Side-chain substitutions in an antibody Fv against a DNA packaging protein

The binder covered a mostly helical surface of a DNA packaging protein, where small and hydrophobic residues lay beside a positively charged stretch and were bordered by loops. Every structure described here, and every gain, loss or lack of change in binding, was a computational estimate rather than a measurement.

Target sequence: MLTLDVEEVKARIRVDHDFDDDEIEGLIQASEQQIQGAVSGYGQADQFYKDNNLYRLAVINQVGHHYENRSTTSQFQRHNVSQSSLALIQTLRGAYARWKSDASNTE

Starting Fv: VH: QITLKESGPTLVKPTQTLTLTCTVSGFSVEDSIVHWIRQPPGKALEWLGVIFHFDAKIYNAAFMSRLTITKDNSKNQVVLTMNNMDPVDTATYYCAREDGDTDALDYWGQGTLVTVSS VL: DIQMTQSPSSLSASVGDRVTITCKASQDIVESLAWYQQKPGKAPKLLIYDADSLETGVPDRFSGSGYGTDFTFTISSLQPEDIATYFCQQSYDPPLTFGQGTKLEIK

Computed backbone of the complex, before any changes:
């Protein structure tokens, strides 16, 4: 499974210390699973996600969302996705459908 | 074995709020994508909305002003709430699971007929 | 919204006949199309996903084809238990939309 670099994610969500690195790494893994589950499910899609800028942006947005809400779990337990992350997931589902079709039609 | 079952009132008066519960077994709503669909008698299926495993939702714009979908992971349930019911909302209501590898709806509940009349 | 136009609305055929139903999307949906069978008073049953892939446990007399906007569903040799309404559904872009259905009867 592809994993974004912790330092890259920290820069994008504007964290300039190392105190939360283990938590951020966990959030990256959780966010990747959430987004991949919504886009490709259990499909073999590592190549679709590799170097995919929309996927990376969706993961980073989701990590930032969870990181900012990490101290208050009960009021948002069923609101795990920002509106902007949801729009990216919808776009990725369409892109995945096209990628999957192209892969099945290779040469 | 995978099952979904819709439960709730079968008769609702105009303007009242409908609440239906989809209870699932054989899989976890926490890890699943569940849709609500309805079928007016003798007519085509109409998609109402979806709730993702991470609790995000997409609603059909035609219904979104009066539609809420929620879930309770501890009870393994998905709940549909639809306000301001009208006789045209008379339909069989289904919950259905989206397959993890495709966007197809691979398991459906048996459906529950909701009649909206005075 | 993506409209799904299905034809014919009803069809009468003999056991053993080849049956063909078509579905047209109002815009490109790639292969994001499913076919369902619905018997009276029952929930729909998934037969075909991704336009041409047979769901597990579905007899191989059922098949699908198509890409983009024009899709075809075929029963190669009609059996008595195939009496049902058949409909297509696109999953490319919300809202998910369904064809109006084709009622299949045996002569």
């Amino acid at each position: 499974m592809l994993t974004l670099d912790v330092e890259e994610v920290k820069a994008r969500i504007r964290v300039d210390h190392d105190f939360d690195d283990d938590e951020i790494e966990g959030l990256i893994q959780a966010s990747e699973q959430q987004i991949q589950g919504a886009v490709s499910g259990y499909g073999q899609a590592d190549q679709f996600y590799k170097d995919n800028n929309l996927y990376r942006l969706a993961v980073i947005n989701q990590v930032g969302h969870h990181y900012e809400n990490r101290s208050t779990t009960s009021q948002f337990q069923r609101h795990n996705v920002s509106q902007s992350s949801l729009a990216l997931i919808q776009t990725l589902r369409g892109a995945y459908a096209r990628w999957k079709s192209d892969a099945s039609n290779t040469e | 074995q995978i099952t979904l079952k819709e439960s709730g009132p079968t008769l609702v008066k105009p303007t009242q709020t409908l609440t239906l519960t989809c209870t699932v077994s054989g899989f976890s709503v926490e890890d699943s994508i569940v849709h609500w669909i309805r079928q007016p008698p003798g007519k085509a299926l109409e998609w109402l909305g979806v709730i993702f495993h991470f609790d995000a939702k997409i609603y059909n714009a035609a219904f979104m002003s009066r539609l809420t979908i929620t879930k309770d992971n501890s009870k393994n349930q998905v709940v549909l709430t639809m306000n301001n019911m009208d006789p045209v909302d008379t339909a069989t209501y289904y919950c259905a699971r989206e397959d993890g590898d495709t966007d197809a709806l691979d398991y459906w509940g048996q459906g529950t007929l909701v009649t909206v009349s005075s | 919204d993506i409209q799904m136009t299905q034809s014919p609305s009803s069809l009468s055929a003999s056991v053993g006949d080849r049956v063909t139903i078509t579905c047209k999307a109002s815009q490109d949906i790639v292969e994001s199309l499913a076919w369902y069978q619905q018997k009276p008073g029952k929930a729909p049953k998934l037969l075909i996903y991704d336009a041409d892939s047979l769901e597990t446990g579905v007899p191989d007399r059922f098949s699908g084809s198509g890409y983009g906007t024009d899709f075809t569903f075929t029963i190669s040799s009609l059996q008595p238990e195939d009496i049902a309404t058949y409909f297509c559904q696109q999953s490319y872009d919300p809202p998910l939309t369904f064809g109006q259905g084709t009622k299949l009867e045996i002569k």

The prefixes H: and L: mark the binder's heavy and light chains, and target residues have no prefix. Numbering is sequential along each chain.

In the starting model, CDR-H2 rested against G37, A38, V81 and their neighbors, CDR-H3 reached Y42 and R93, and acidic light-chain residues paired with R98 and K100. Each round altered the best design so far, called the parent sequence, and was compared with it.

1. In our computational screen, H:A56L with L:D93L was predicted to strengthen binding. The alanine had reached only V81, whereas H:L56 also packed against Q34 and I89. L:L93 met Q90, where the aspartate had made no lasting contact. The pose shifted, bringing H:H53 onto G41 and Y42. The leucines plausibly buried more surface, although their contributions could not be separated here. This variant became the parent sequence.

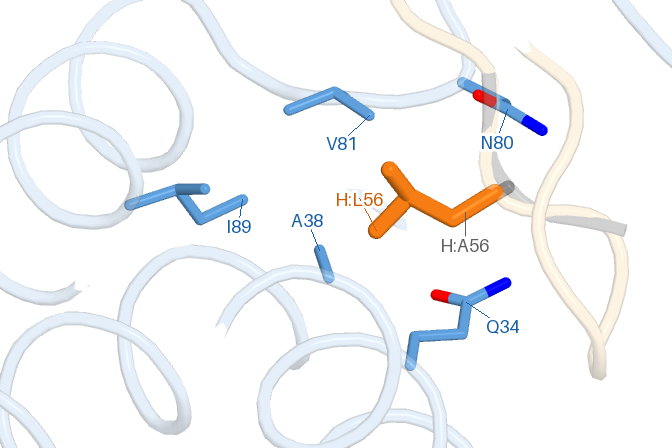
H:A56L near Q34, V81 and I89, with the old binder overlaid on the new pose, the old side chain gray, the new one orange and target residues blue. Dashes in these pictures mark polar contacts in a single prediction; the text counts only contacts that most of the models share.

2. Had the binder taken on H:H53L, H:D55V and H:G100I, the expected result would have been a loss of binding. H:L53 kept the histidine's contacts with G37, G41 and Y42, and H:V55 kept the backbone hydrogen bond to N80. H:I100 lay against G41 and Y42, where glycine had only grazed Y42. L:S91 lost its backbone bond to R93, but the contacts otherwise offered little explanation.

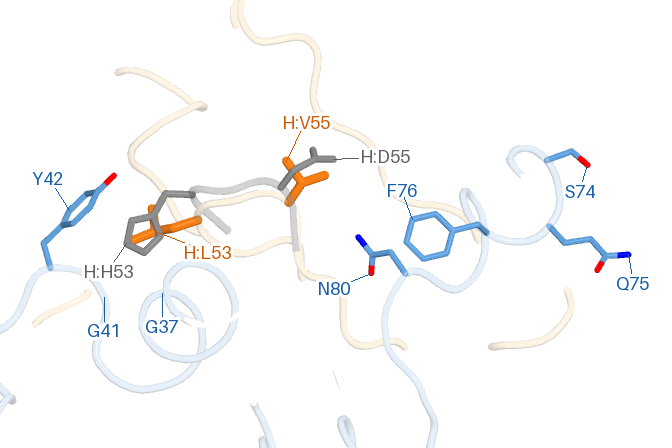
H:H53L and H:D55V with G37, G41, Y42 and N80.

3. For H:D99L with L:E31Y, the computed binding verdict was strongly unfavorable. Neither residue at H:99 touched the target steadily. L:Y31 exchanged the glutamate's hydrogen bond to S101 for packing there and a bond to the A97 backbone, while H:K57 lost its backbone bond to N80. These modest changes did not account for so large a loss.

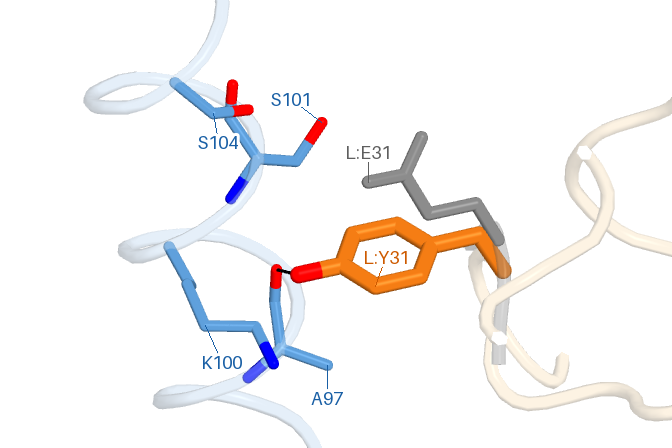
L:E31Y with A97, K100 and S101.

4. H:G100H with L:E31K was predicted to weaken binding greatly. In the parent sequence, the glycine had brushed Y42 and the glutamate had hydrogen-bonded to S101. The variant could not be placed reliably on the target, so its contacts remained unknown.

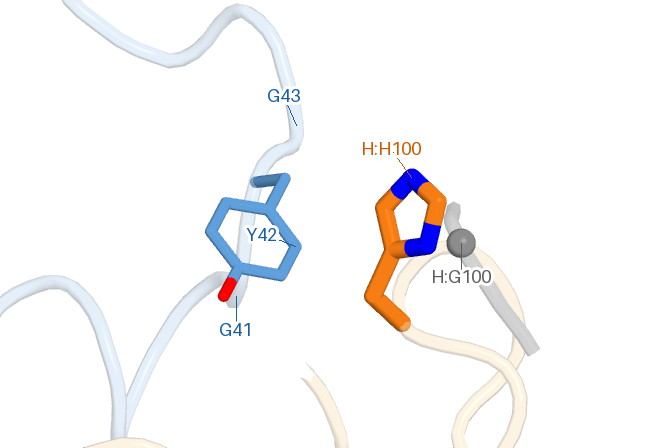
H:G100H with G41, Y42 and G43.

5. Had the binder adopted H:G100V and L:S32I, the modelled result would have been a large loss of binding. H:V100 packed against G41, and L:I32 turned a faint contact with A97 into a fuller one, while L:P94 came away from R93. Added packing was evidently no guarantee of improvement, perhaps because these branched side chains strained their loops.

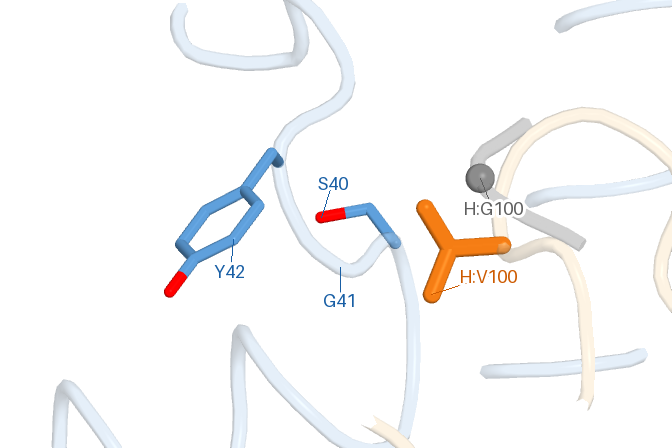
H:G100V near S40, G41 and Y42, with the old binder overlaid on the new pose.

6. On H:D31F with H:L56V, the predicted verdict was unfavorable. H:31 kept its bond to Y42, made through its own backbone. H:V56 retained Q34 and V81 but touched A38 instead of I89, and the backbone bonds from H:K57 to N80 and L:P94 to Q90 disappeared. Leucine's longer reach may have suited this patch better than valine or the original alanine.

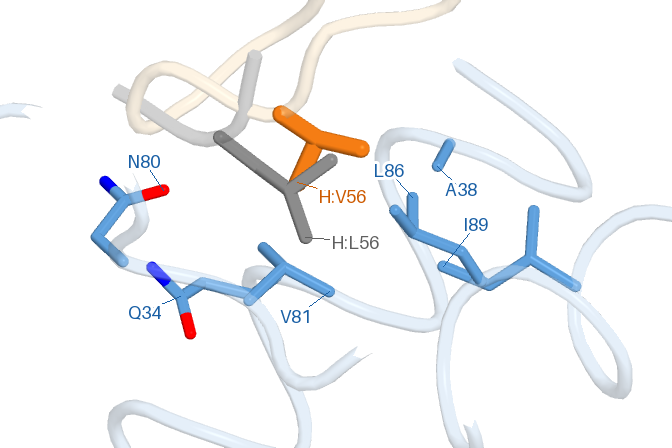
H:L56V with Q34, A38, V81 and I89.

7. In the screen, H:S32D, H:I58V and H:D99S together were predicted to weaken binding sharply. Previously, H:I58 had packed against L86, H:S32 had skimmed Y42, and H:D99 had lacked a steady partner. No dependable pose emerged. Both variants that replaced H:D99 fared very poorly, hinting at a role in shaping CDR-H3, although neither isolated it.

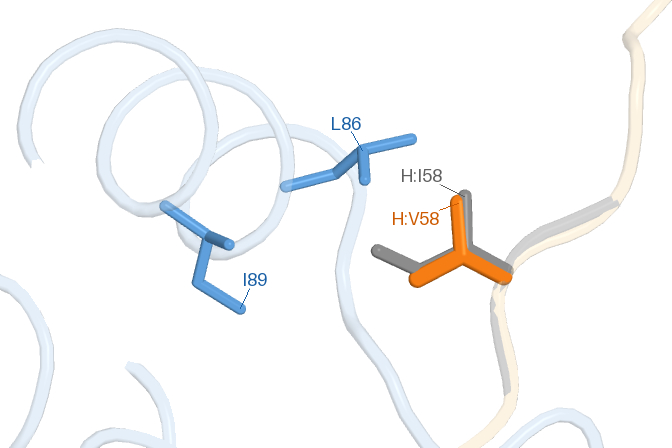
H:I58V with L86 and I89.

8. Had the binder carried H:D55W and H:G100M, the expected result would have been a severe loss of binding. The original residues had supplied a backbone bond to N80 and a light touch on Y42, respectively. Their bulky replacements may have been hard to accommodate, but the pose was too uncertain to tell.

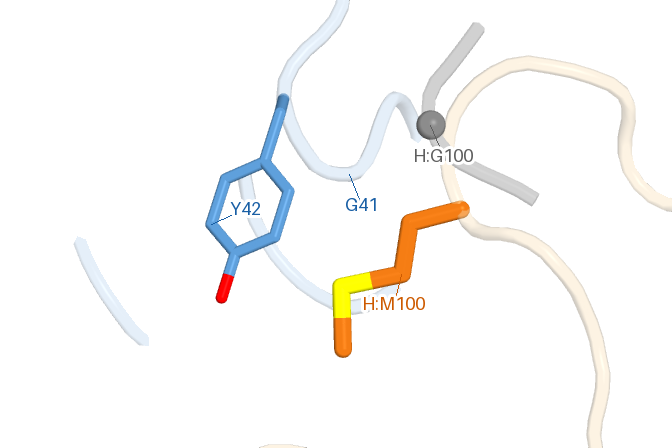
H:G100M with G41 and Y42.

9. For H:H53N, H:D55I and L:V30N, the computed verdict was strongly unfavorable. The substitutions removed a ring that had covered G37, G41 and Y42, an aspartate whose backbone had bonded to N80, and a valine that had leaned on R98. Without a trustworthy pose, the loss could not be traced to any contact.

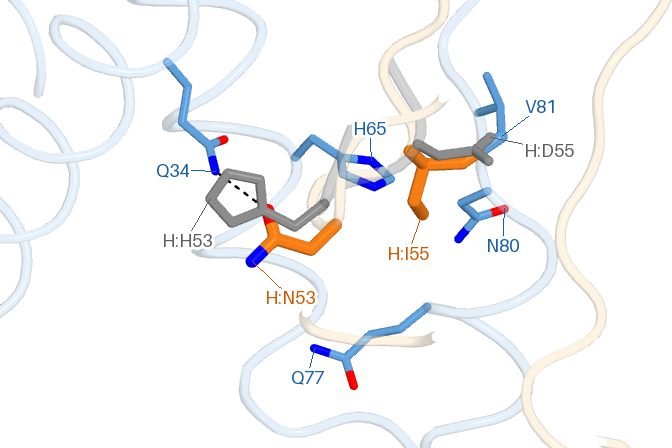
H:D55I and H:H53N with Q34, N80 and V81, the old binder overlaid on the new pose.

10. H:H53A with L:V30I was predicted to weaken binding. Alanine gave up the histidine's packing and merely grazed Q34 and G37, whereas L:I30 kept R98 and added A97. H:E98 gained a salt bridge to R93, but hydrogen bonds to R78, N80 and R93 were lost elsewhere. Those losses and the missing ring possibly outweighed the gains.

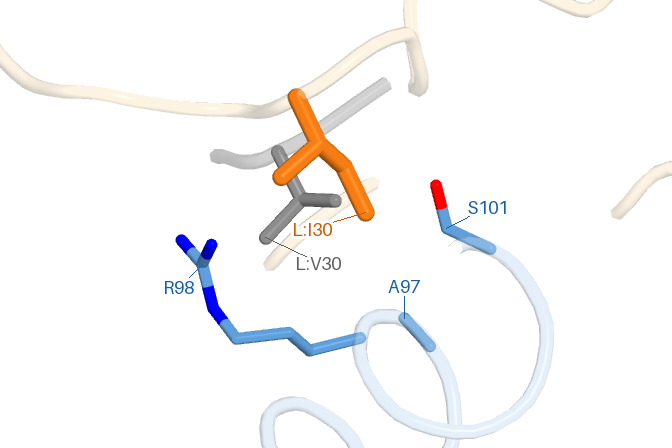
L:V30I with A97, R98 and S101.

11. Had the binder taken on H:L56A and L:E31K, the modelled result would have been a loss of binding. H:A56 held V81 but let go of Q34 and I89, and L:K31 lacked the glutamate's hydrogen bond to S101. The pose shifted and H:H53 left G41 and Y42. This partial reversal of round 1 was consistent with leucine helping to seat CDR-H2.

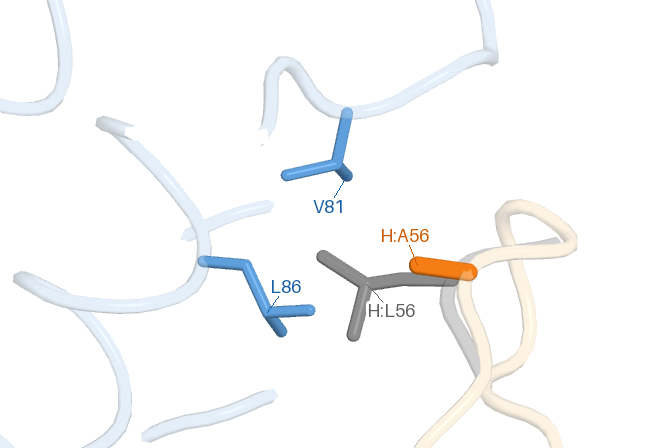
H:L56A near V81 and L86, with the old binder overlaid on the new pose.

12. For H:F52Y, H:G100P and L:P94L, the computed binding verdict was strongly favorable. H:Y52 extended the ring's contact from A38 to G37, and H:P100 packed against Y42. L:L94 preserved the backbone bond to Q90 and the contact with R93. Elsewhere, H:I33 met Y42 and L:D50 formed a salt bridge with K100. Proline restricts the backbone and may have held CDR-H3 in a shape that isoleucine, histidine, valine and methionine did not, although it was not tested alone. All three substitutions entered the parent sequence.

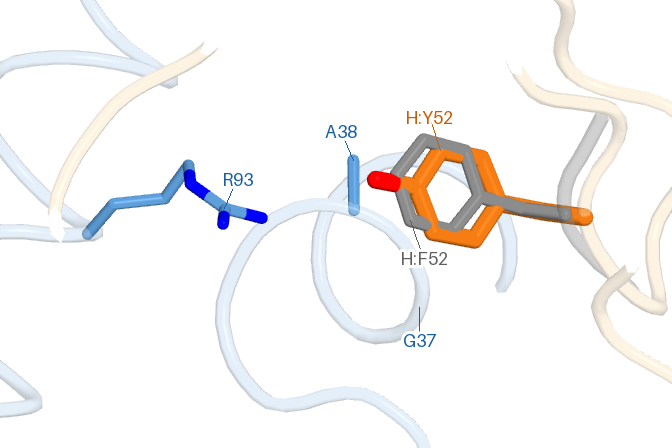
H:F52Y with G37, A38 and R93.

13. In the screen, H:S32L with L:L94K was predicted to weaken binding greatly. H:32 remained at the fringe of Y42. L:K94 kept the backbone bond to Q90 and packed against that residue, but it put a positive charge near R93, where proline and leucine had both rested. Repulsion was a likely contributor, and the bridge from L:D50 to K100 also vanished.

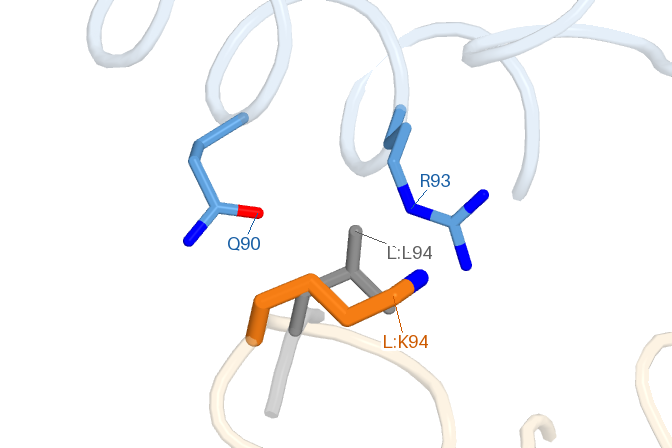
L:L94K with Q90 and R93.

14. Had the binder adopted H:Y52F and L:E31K, the expected result would have been essentially no change in binding. Phenylalanine covered G37 and A38 as tyrosine had, and either residue at L:31 only skimmed S101. Unless the effects cancelled, neither the hydroxyl nor the charge mattered much here, which pointed toward H:G100P, L:P94L or both for the gain in round 12. The parent sequence was retained.

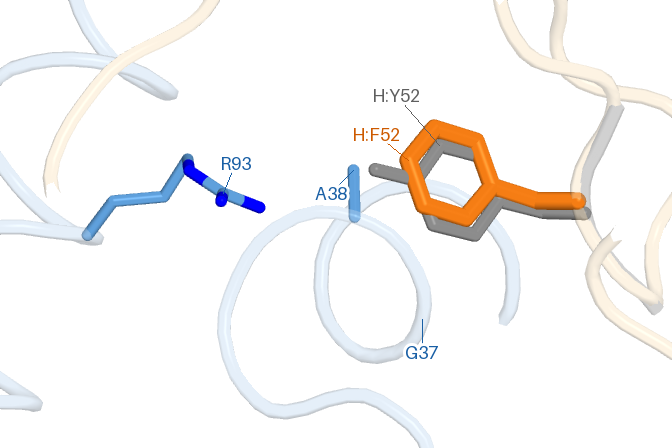
H:Y52F with G37, A38 and R93.

15. On H:Y52I, L:D28R and L:L93Y, the predicted verdict was unfavorable. H:I52 still touched G37 and A38, and L:Y93 still touched Q90. Arginine at L:28, however, abolished the salt bridge to R98 and found no new partner. That lost charge pair was a plausible cause, although heavy-chain contacts with R78, H79 and L86 also lapsed.

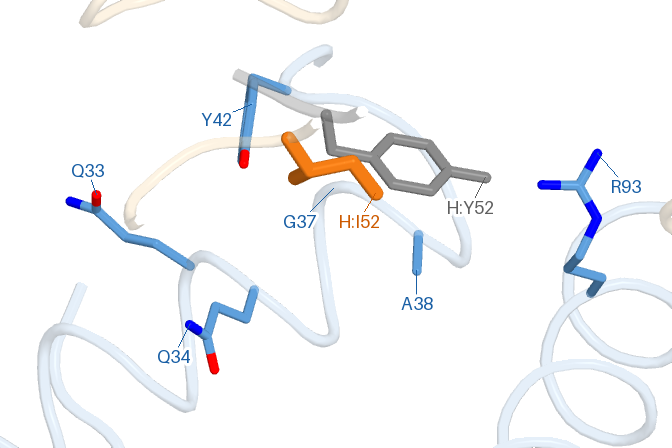
H:Y52I with G37, A38, Y42 and R93.

16. H:Y52F, H:Y59L and L:Y92F together were predicted to weaken binding. Both phenylalanines preserved the earlier packing, H:F52 on G37 and A38 and L:F92 on G94 and A97. H:L59 lost the tyrosine's hydrogen bond to the R78 backbone and its contact with H79, and framework residues H:M64 and H:T68 stopped packing against the same loop. Since H:Y52F had appeared tolerable in round 14, H:Y59L was the likeliest cause.

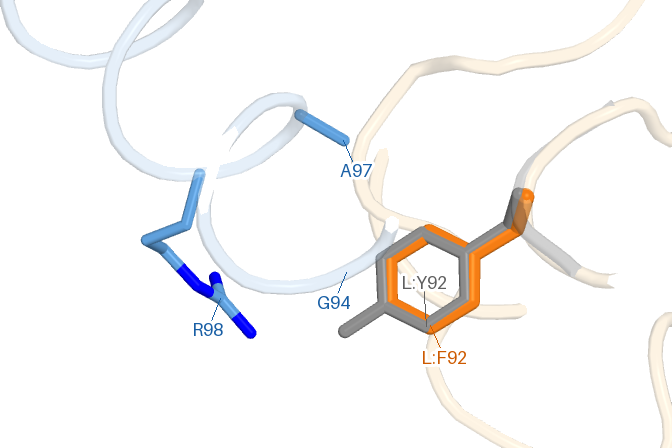
L:Y92F with G94, A97 and R98.

17. Had the binder carried H:I33V, L:S91N and L:P95K, the modelled result would have been a loss of binding. Valine, only one carbon smaller, lost the isoleucine's packing on G41 and Y42 and its backbone bond to Y42. L:N91 kept the backbone bond to R93, and L:95 stayed off the target. The gap at H:33 was the most visible explanation, but removing a proline could also have loosened CDR-L3.

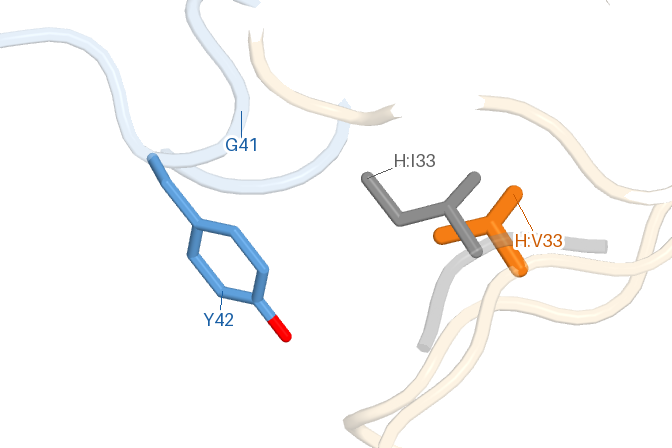
H:I33V with G41 and Y42.

18. For H:L56A, H:D103G and L:E31K, the computed verdict was unfavorable. H:A56 touched V81 and L86 but no longer Q34 or N80. H:G103 lost the aspartate's packing on Y42 and its bond to that residue's backbone, while L:31 stayed marginal. The pose shifted, drawing H:I33 and H:H53 off Y42 as well, which suggested that the heavy-chain substitutions were responsible.

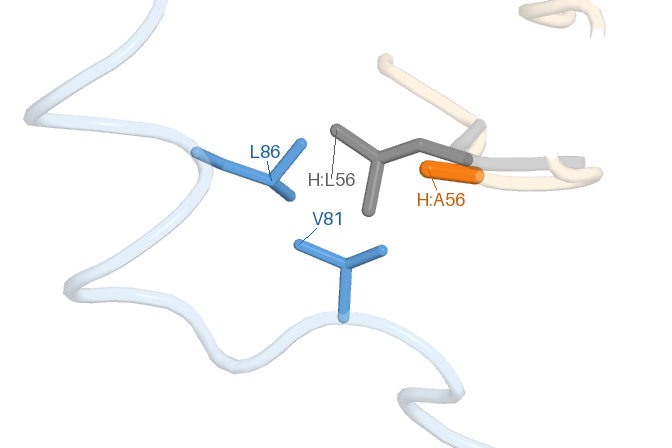
H:L56A beside V81 and L86, with the old binder superposed on the new pose.

The best design overall came from round 12. It carried H:F52Y, H:A56L, H:G100P, L:D93L and L:P94L, and was predicted to bind far better than the starting Fv.

Final Fv: VH: QITLKESGPTLVKPTQTLTLTCTVSGFSVEDSIVHWIRQPPGKALEWLGVIYHFDLKIYNAAFMSRLTITKDNSKNQVVLTMNNMDPVDTATYYCAREDPDTDALDYWGQGTLVTVSS VL: DIQMTQSPSSLSASVGDRVTITCKASQDIVESLAWYQQKPGKAPKLLIYDADSLETGVPDRFSGSGYGTDFTFTISSLQPEDIATYFCQQSYLLPLTFGQGTKLEIK

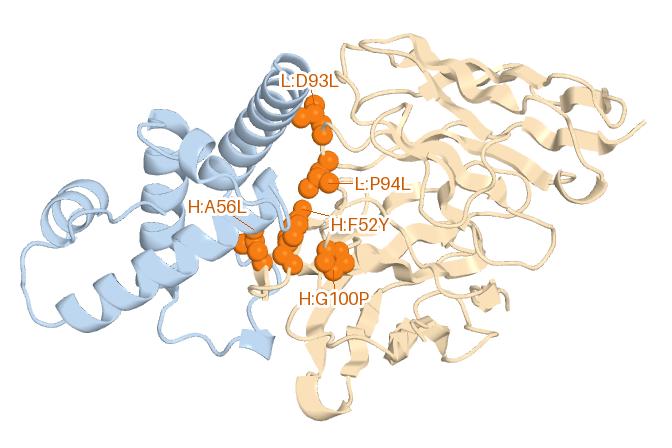
The final complex, with the target pale blue, the binder pale orange and side chains that differ from the start as orange spheres.

Taken together, the predictions favored a binder that surrounded Y42 with isoleucine at H:33, histidine at H:53, proline at H:100 and aspartate at H:103. They also favored an aromatic ring at H:52 over G37 and A38, leucine at H:56 against Q34 and V81, isoleucine at H:58 on L86, and tyrosine at H:59 beside R78 and H79. On the light chain, the preferred pattern paired acidic L:28 and L:50 with R98 and K100, laid a ring at L:92 over G94 and A97, and set leucines at L:93 and L:94 against Q90 and R93.

The predictions disfavored positive charge at L:28 or L:94, shorter side chains at H:33 and H:56, replacement of H:D99, and every substitute tried at H:100 except proline. Because substitutions always came in groups, each of these preferences remained an inference.